# Reshaping a nanobody against a Methanosarcinales response regulator

A protein surface built from helices, strand and loops presents a binder with mixed chemistry. At the site considered here, on a response regulator from Methanosarcinales, aliphatic side chains lie among charged residues and exposed backbone groups. A binder must cover the former while leaving the polar groups either solvated or supplied with new partners. All structures and binding effects described here are predictions rather than measurements, and they may be mistaken.

Target sequence: MKVLVIEDNPQNMKLIGYVLKKYGHEVIEASGGLEGVKKAINLQPELILMDIQLPDIDGLEATRRIRKTMLNIPIIAITSYAMAGDREKVIAAGCNGYFEKPINPLAIMKDIEKVIQGRKP

Starting nanobody: QVQLVESGGGLVQAGGSLRLSCAASGFTFSTAAFRWYRQAPGKEREWVAAIIWKEGKTYYADSVKGRFTISRDNAKNTVYLQMNSLKPEDTAVYYCNVLPRDEGYLDLDYWGQGTQVTVSA

The predicted pose of the binder on its target:
Amino acid sequence: MKVLVIEDNPQNMKLIGYVLKKYGHEVIEASGGLEGVKKAINLQPELILMDIQLPDIDGLEATRRIRKTMLNIPIIAITSYAMAGDREKVIAAGCNGYFEKPINPLAIMKDIEKVIQGRKP
Amino acid sequence: QVQLVESGGGLVQAGGSLRLSCAASGFTFSTAAFRWYRQAPGKEREWVAAIIWKEGKTYYADSVKGRFTISRDNAKNTVYLQMNSLKPEDTAVYYCNVLPRDEGYLDLDYWGQGTQVTVSA
């Protein structure tokens, strides 16, 4: 699958990217929210991993902008901090799920595989 | 099979009120996240309101705060959007959206077909 990863931390990007590539996925990288929104619209990924804490706009705003044109693409919020202590905000903004860092690579890949199977009629 | 059916749209004069309904089936209603979106002619779809999970926390776009109220009736498997003090800018097709899911799995969100709201000056 083509997966957009929106993550400003280079070590986290490297870890997520390595695991996704090992499982045969194409990885599109964005280091900020504005870059992420642009790449989402222009490159049409099949899945988005969204770090909520980003240097330019936060991941909630990035999610809302993406959802204006991309209604059905799964977006998973990933963060090391609770967004005002309330994961409900990421779901309200349009995310399909939420994981807290540090990322468990096996858990994320298991969930991605279920999304792929669930999307097939 | 997940199904969402919106109703309650119509023509109303500015300052008036409407209540939209979203009847849901095919999933556990009380633990789902529901969102309302709207799309005006020639514009992108925008988020309006959400009611999230079992606790039923509610969230609103700034443009509708204080005028719109999202609620639900678990006994009727129905989500409502009470729209008061309607403005011509509220004219749109209103869509119900659900993320049915709960326990750390990604799931797909689902869309209703929409109901037209027209607010005349």
């Amino acid at each position: 699958m083509k997966v957009l990863v929106i993550e400003d931390n280079p070590q986290n990007m490297k870890l997520i990217g390595y695991v996704l590539k090992k499982y045969g996925h194409e990885v599109i990288e964005a280091s900020g929210g504005l870059e992420g929104v642009k790449k989402a619209i222009n490159l049409q990924p099949e899945l988005i991993l969204m770090d909520i804490q980003l240097p330019d706009i936060d991941g909630l705003e990035a999610t809302r902008r993406i959802r204006k044109t991309m209604l059905n693409i799964p977006i998973i919020a990933i963060t090391s901090y609770a967004m005002a202590g309330d994961r409900e905000k990421v779901i309200a903004a349009g995310c399909n799920g939420y994981f807290e860092k540090p990322i468990n690579p096996l858990a994320i890949m298991k969930d991605i595989e279920k999304v792929i199977q669930g999307r097939k009629p | 099979q997940v199904q969402l059916v919106e109703s309650g749209g119509g023509l109303v004069q500015a300052g008036g009120s409407l209540r939209l309904s979203c009847a849901a089936s095919g999933f556990t209603f009380s633990t789902a996240a529901f969102r309302w979106y709207r799309q005006a002619p020639g514009k992108e779809r925008e988020w309006v309101a959400a009611i999230i999970w079992k606790e039923g926390k509610t969230y609103y776009a700034d443009s509708v705060k204080g005028r719109f109220t999202i609620s639900r009736d678990n006994a009727k498997n129905t989500v409502y959007l009470q729209m008061n003090s309607l403005k011509p800018e509220d004219t749109a097709v209103y869509y119900c959206n659900v993320l049915p899911r709960d326990e750390g799995y990604l799931d797909l969100d689902y869309w209703g077909q929409g109901t037209q709201v027209t607010v005349s000056a």

Numbering is sequential along each chain and follows no antibody scheme. In the starting design, which serves as the first lead, CDR1 meets the target backbone at I91 and C95, CDR2 lies over target E88 to A92, and CDR3 reaches target I76, N96, V115 and R119. Framework residues cover target K68, T69, L71 and N72.

## L106->R/L108->E

The L106->R/L108->E mutant is predicted to engage the target less strongly than the current lead does. In the lead's CDR3, L106 rests against target I76, N96, D111 and V115, and L108 against target R119. The mutant cannot be placed reliably. Charge may be unwelcome on this partly apolar surface, although the two effects cannot be separated.

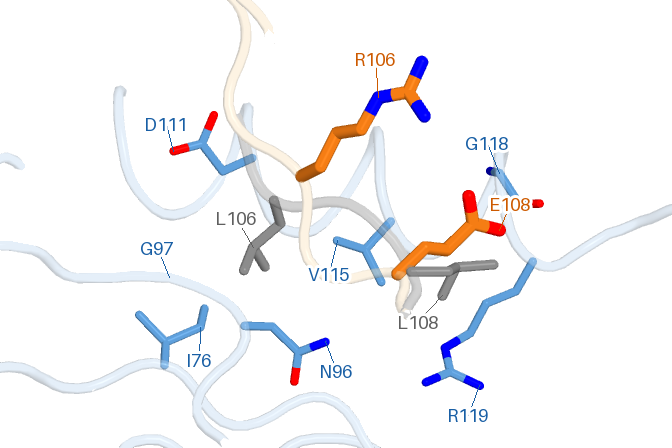
L106->R/L108->E overlaid on the earlier pose, with old side chains in gray, new ones in orange and target residues, including I76, V115 and R119, in blue. Here and below, any dashes link polar atoms that lie close in one sampled model; the discussion ignores those that don't recur across predictions.

## W53->R/L106->Y

Computed binding by W53->R/L106->Y trails that of the current lead. The mutations replace the CDR2 indole that covers target E88 and I91, and introduce a phenol where leucine met target I76. Arginine could in principle pair with target E88, but no dependable model of the complex emerges to support this.

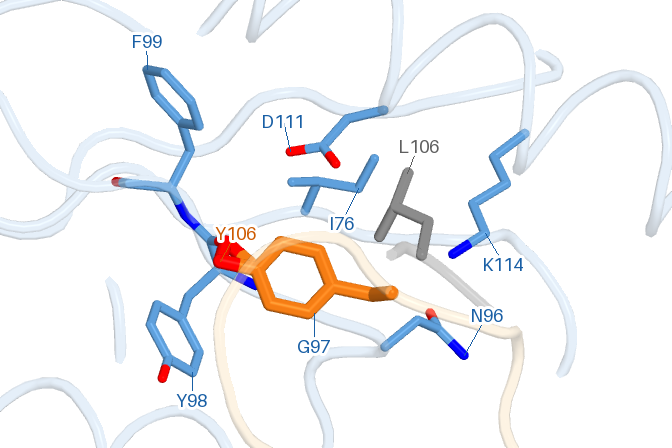
L106->Y among target I76, N96, F99 and D111.

## A33->Y/I52->H

Against the target, A33->Y/I52->H is predicted to perform worse than the current lead. Binder A33, in CDR1, only grazes target I91, while I52, in CDR2, lies against target E88 and A92. The mutant's placement is uncertain; two rings may crowd a region that accommodates aliphatic side chains.

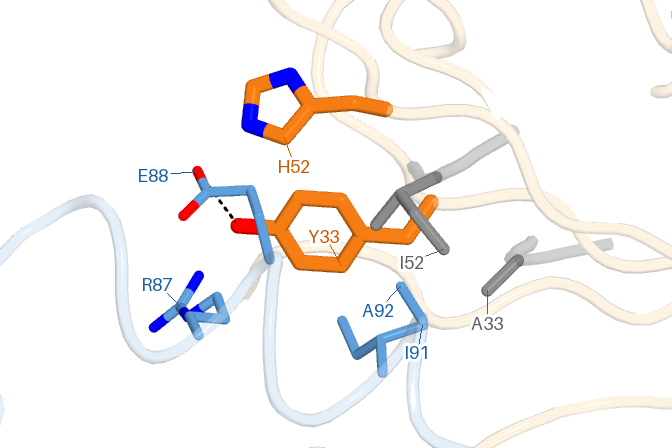
A33->Y and I52->H beside target E88, I91 and A92.

## K57->N/L106->S

In the model, K57->N/L106->S looks like a worse binder than the current lead. It shortens both the CDR2 lysine lying along target E88 and the leucine covering target I76 and V115. Loss of apolar surface is a plausible cause, though no clear binding mode is available to confirm it.

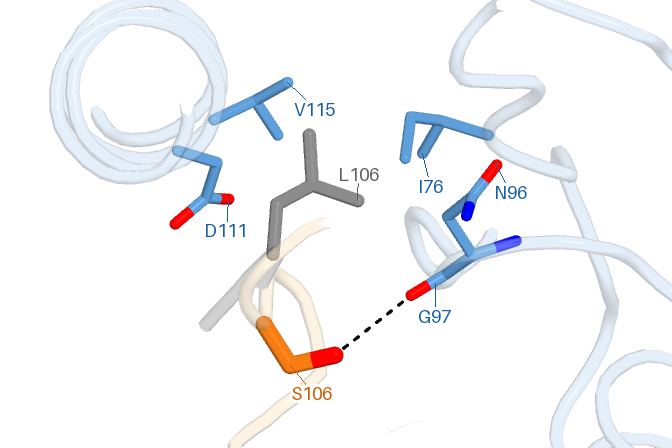
L106->S near target I76, N96 and V115.

## R35->Y/L108->H

When R35->Y/L108->H is applied, contact with the target is expected to weaken. Binder R35, in CDR1, hydrogen bonds to the backbone of target I91 and C95 and lies against G94, while binder L108 meets target R119. The new contacts are unresolved, but a single phenolic hydroxyl seems unlikely to replace the several donors of a guanidinium group.

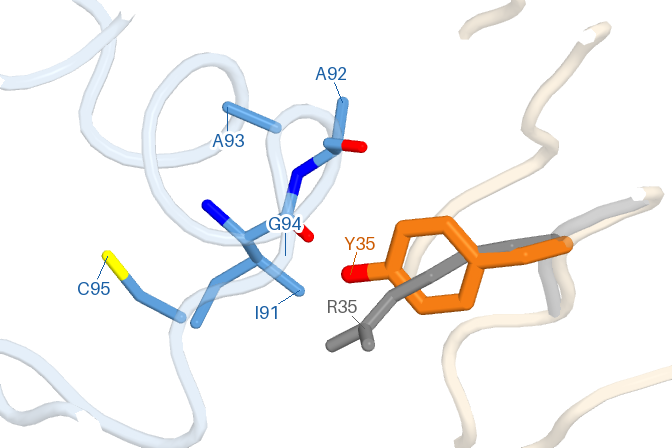
R35->Y overlaid on the earlier pose, beside target I91, G94 and C95.

## Y110->F

The Y110->F mutant is computed to engage the target less strongly than the current lead does. Binder Y110, in CDR3, has no persistent partner on the target, yet removing its hydroxyl leaves the complex poorly defined. The contacts do not explain this result.

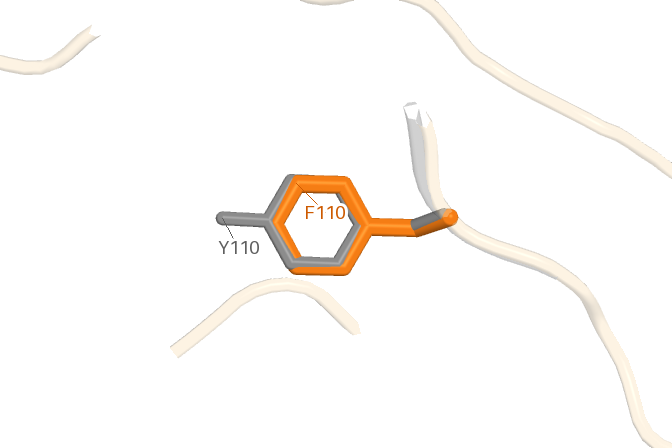
Y110->F overlaid on the earlier pose, with no target residue close enough to draw.

## R35->S/D102->N

Predicted binding by R35->S/D102->N falls behind that of the current lead. Binder D102, in CDR3, makes no lasting contact, whereas serine is probably too short to reach the target I91 and C95 backbone as binder R35 does. Suspicion therefore falls on position 35, although the mutations are paired and their geometry is uncertain.

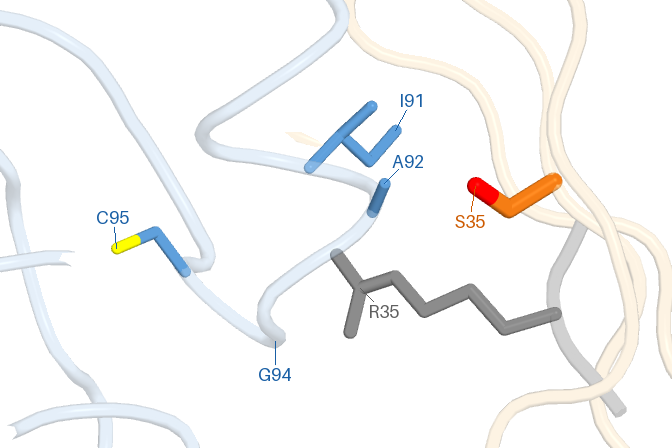
R35->S facing target I91, G94 and C95.

## W53->G

In the prediction, W53->G performs worse against the target than the current lead. Glycine removes the indole from target E88 and I91 and allows the CDR2 backbone more freedom. No convincing complex results, suggesting that this lead depends on the tryptophan for contact or for loop shape.

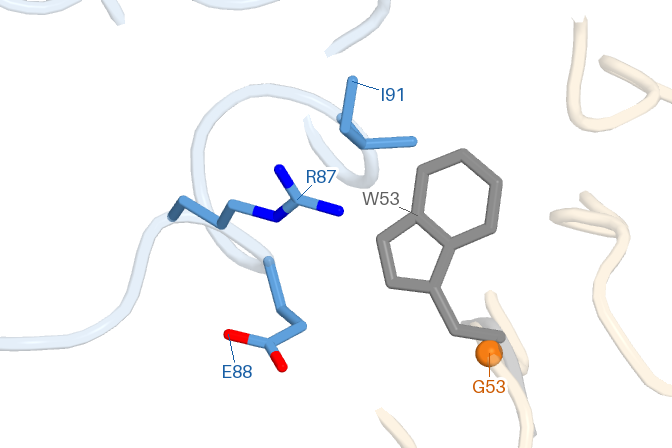
W53->G overlaid on the earlier pose, near target R87, E88 and I91.

## Y105->P/D109->N

As modelled, Y105->P/D109->N looks like a far better binder than the current lead. In CDR3, Y105 only brushes target D111, whereas P105 sits against both target F99 and D111. Binder D109 skims target N96, and N109 remains peripheral, lightly touching target R67, L71, G94 and N96.

Proline may restrain the loop while offering a compact apolar ring to the target phenylalanine, and the neutral amide may be easier to desolvate than a carboxylate. Neither mutation can take sole credit, and both are carried forward in the new lead.

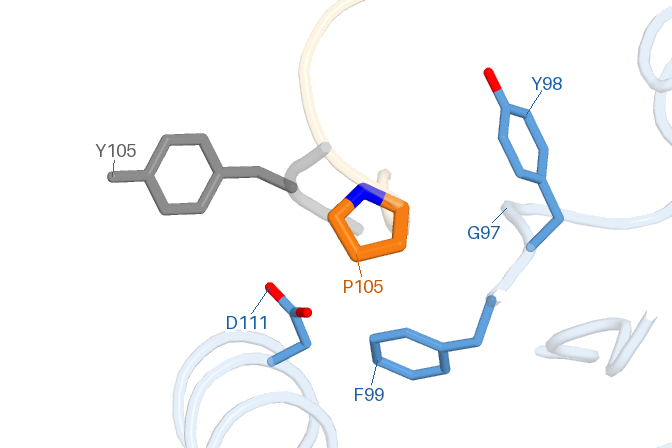
Y105->P beside target F99 and D111, with the earlier binder overlaid on the mutant's pose.

## L99->F

With L99->F applied, predicted contact with the target weakens sharply. Binder L99, in CDR3, fits against target I91 and N96. Phenylalanine preserves hydrophobicity but yields no trustworthy placement, which suggests that this space is too restricted for a larger, rigid ring.

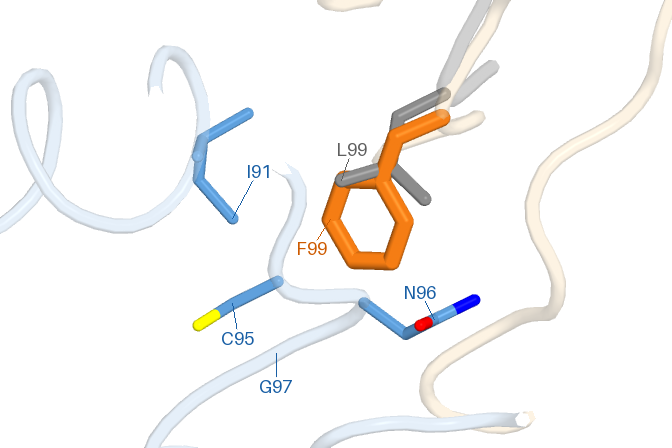
L99->F next to target I91, C95 and N96.

## L106->F/Y110->F

The L106->F/Y110->F mutant is predicted to engage the target more strongly than the current lead does. Binder F106 retains the leucine's contacts with target I76, N96 and V115 and extends to G97 and I112. Binder position 110 has no stable contact before or after. Fuller coverage of the apolar patch is the likelier explanation, though L106->F is not isolated here. Both mutations enter the lead.

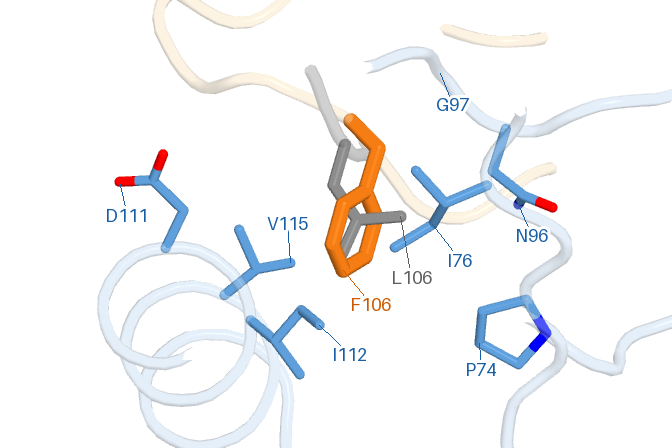
L106->F among target I76, N96, G97, I112 and V115.

## L99->T/D107->Y

Modelled binding by L99->T/D107->Y trails that of the current lead by a wide margin. In the lead, L99 covers target I91 and N96, and D107 ties CDR3 to target N96 through backbone hydrogen bonds. Threonine may supply too little apolar surface, or tyrosine may disturb the backbone pairing; the mutant complex is too uncertain to distinguish these possibilities.

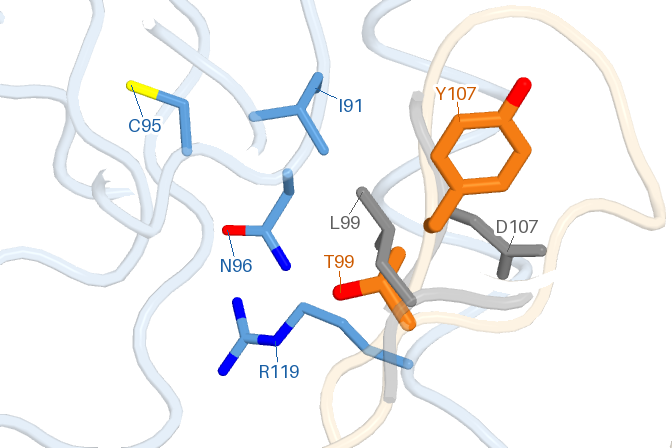
L99->T and D107->Y with target I91, N96 and R119.

## F106->N

Against the target, F106->N is expected to perform far worse than the current lead. Asparagine keeps none of the ring's contacts with target I76, N96, G97, I112 and V115. Binder D107 also loses its main-chain pairing with target N96, and a new contact between binder R35 and target A92 does not compensate. A hydrophobic anchor at position 106 thus appears to hold the adjacent backbone in register.

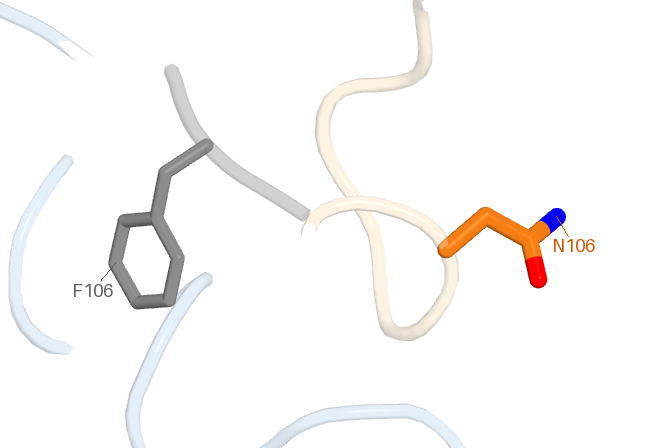
F106->N with the earlier binder overlaid on the mutant's pose and no target residue near enough to draw.

## R35->Q

By prediction, R35->Q looks like a much worse binder than the current lead. Glutamine can donate hydrogen bonds, but it is neutral and shorter than the arginine that reaches the backbone of target I91 and C95. No settled binding mode is found. As with tyrosine and serine, the replacement probably lacks arginine's combination of reach, charge and donors.

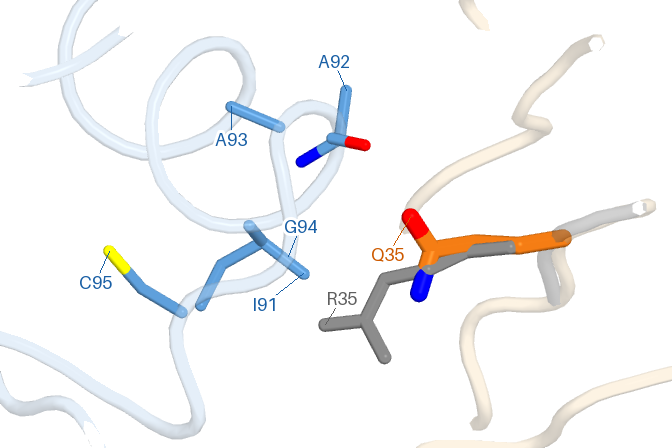
R35->Q overlaid on the earlier pose, near target I91, G94 and C95.

## W53->G

When W53->G is applied to the current lead, contact with the target is expected to strengthen. Position 53 gives up target E88 and I91, and binder P105 leaves target D111. In exchange, binder P100 and F110 come to rest on target R119, and binder F106 reaches target P74. The mutant becomes the lead.

The same mutation is unfavorable in the starting design, so its effect depends on context. One interpretation is that the remodelled CDR3 makes the indole dispensable, and that removing this bulk lets the nanobody settle differently.

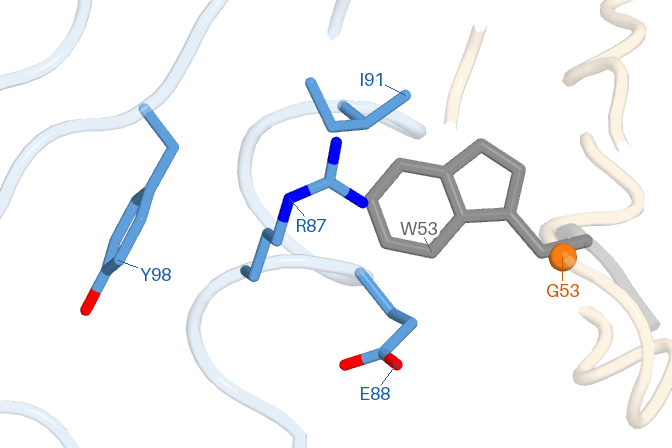
W53->G near target R87, E88, I91 and Y98.

## D107->S/F110->Y

The D107->S/F110->Y mutant is modelled as engaging the target less strongly than the current lead does. Binder S107 preserves the backbone hydrogen bonds to target N96 but cannot form the aspartate's salt bridge with target R119. Binder positions 100 and 110 also lose touch with that arginine. The cost probably arises around target R119, and either mutation could contribute.

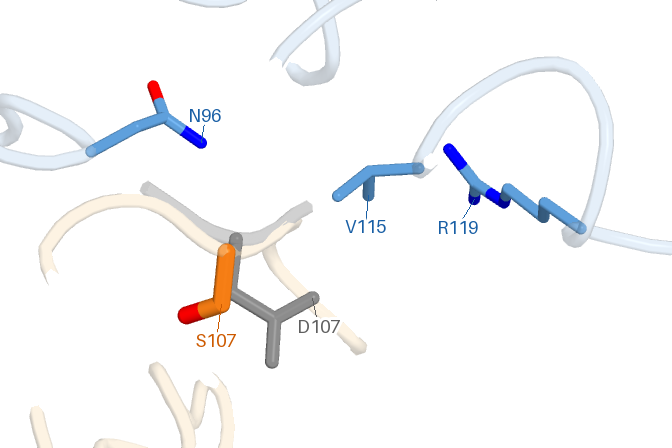
D107->S beside target N96, V115 and R119.

## P105->I

Predicted binding by P105->I falls far short of that of the current lead. Where proline sits against target F99, isoleucine makes only glancing contact with target N96 through F99. Binder P100 loses target R119, and framework W111 loses its hydrogen bond to the target L71 backbone. These distant changes suggest that proline contributes loop geometry as well as apolar surface.

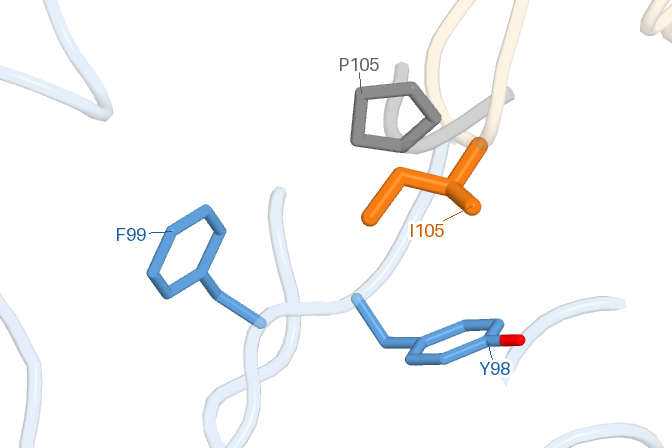
P105->I next to target Y98 and F99.

## P105->Y/N109->D

Against the target, P105->Y/N109->D is computed to perform far worse than the current lead. Restoring the starting residues removes the proline from target F99 and returns a charge to a position bordering target R67, L71, N72 and N96. The complex can no longer be placed with confidence, so the later mutations apparently cannot substitute for this pair.

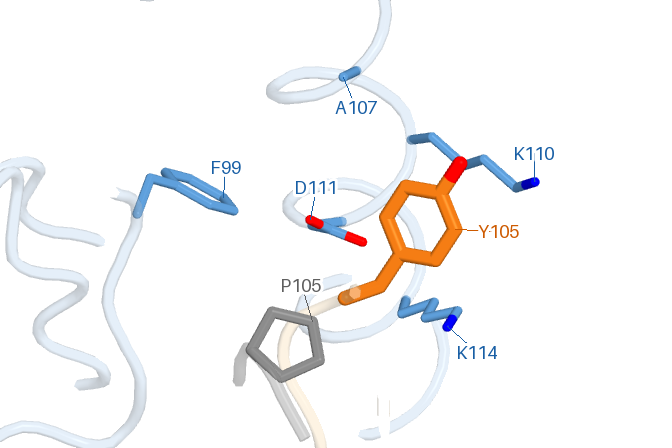
P105->Y near target F99, K110, D111 and K114.

## The resulting design

The best design carries W53->G/Y105->P/L106->F/D109->N/Y110->F. Its interface is modelled with confidence, and it is predicted to bind far better than the starting nanobody.

Final sequence: QVQLVESGGGLVQAGGSLRLSCAASGFTFSTAAFRWYRQAPGKEREWVAAIIGKEGKTYYADSVKGRFTISRDNAKNTVYLQMNSLKPEDTAVYYCNVLPRDEGPFDLNFWGQGTQVTVSA

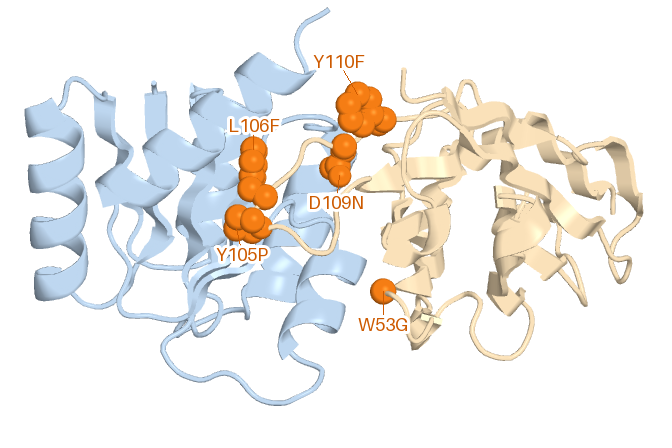
The whole final complex, with the target in pale blue, the binder in pale orange and side chains that differ from the start as orange spheres.

## What the target asks of a binder

The predictions favor a CDR3 that combines a defined shape with hydrophobic contact. At binder position 105 they favor proline against target F99, accompanied by a neutral asparagine at 109, whose separate contribution is unknown. At 106 they favor phenylalanine on the patch around target I76, I112 and V115. Binder D107 pairs with the target N96 backbone and forms a salt bridge with target R119, which binder P100, L108 and F110 also flank.

Elsewhere, the models prefer arginine at binder position 35, donating hydrogen bonds to the backbone of target I91 and C95, and a moderately sized aliphatic residue, leucine, at 99. Binder A50, I52, K57 and Y59 cover the target helix around E88 and A92. Framework E44, R45, W47 and W111 complete the interface, although no mutant tests them.

The predictions argue against replacing binder R35 or P105, placing an aromatic ring at 99, or introducing polar or charged side chains at 106. Glycine at 53 is favored only with the remodelled CDR3, so a mutation rejected in one background can merit another test once the interface has changed.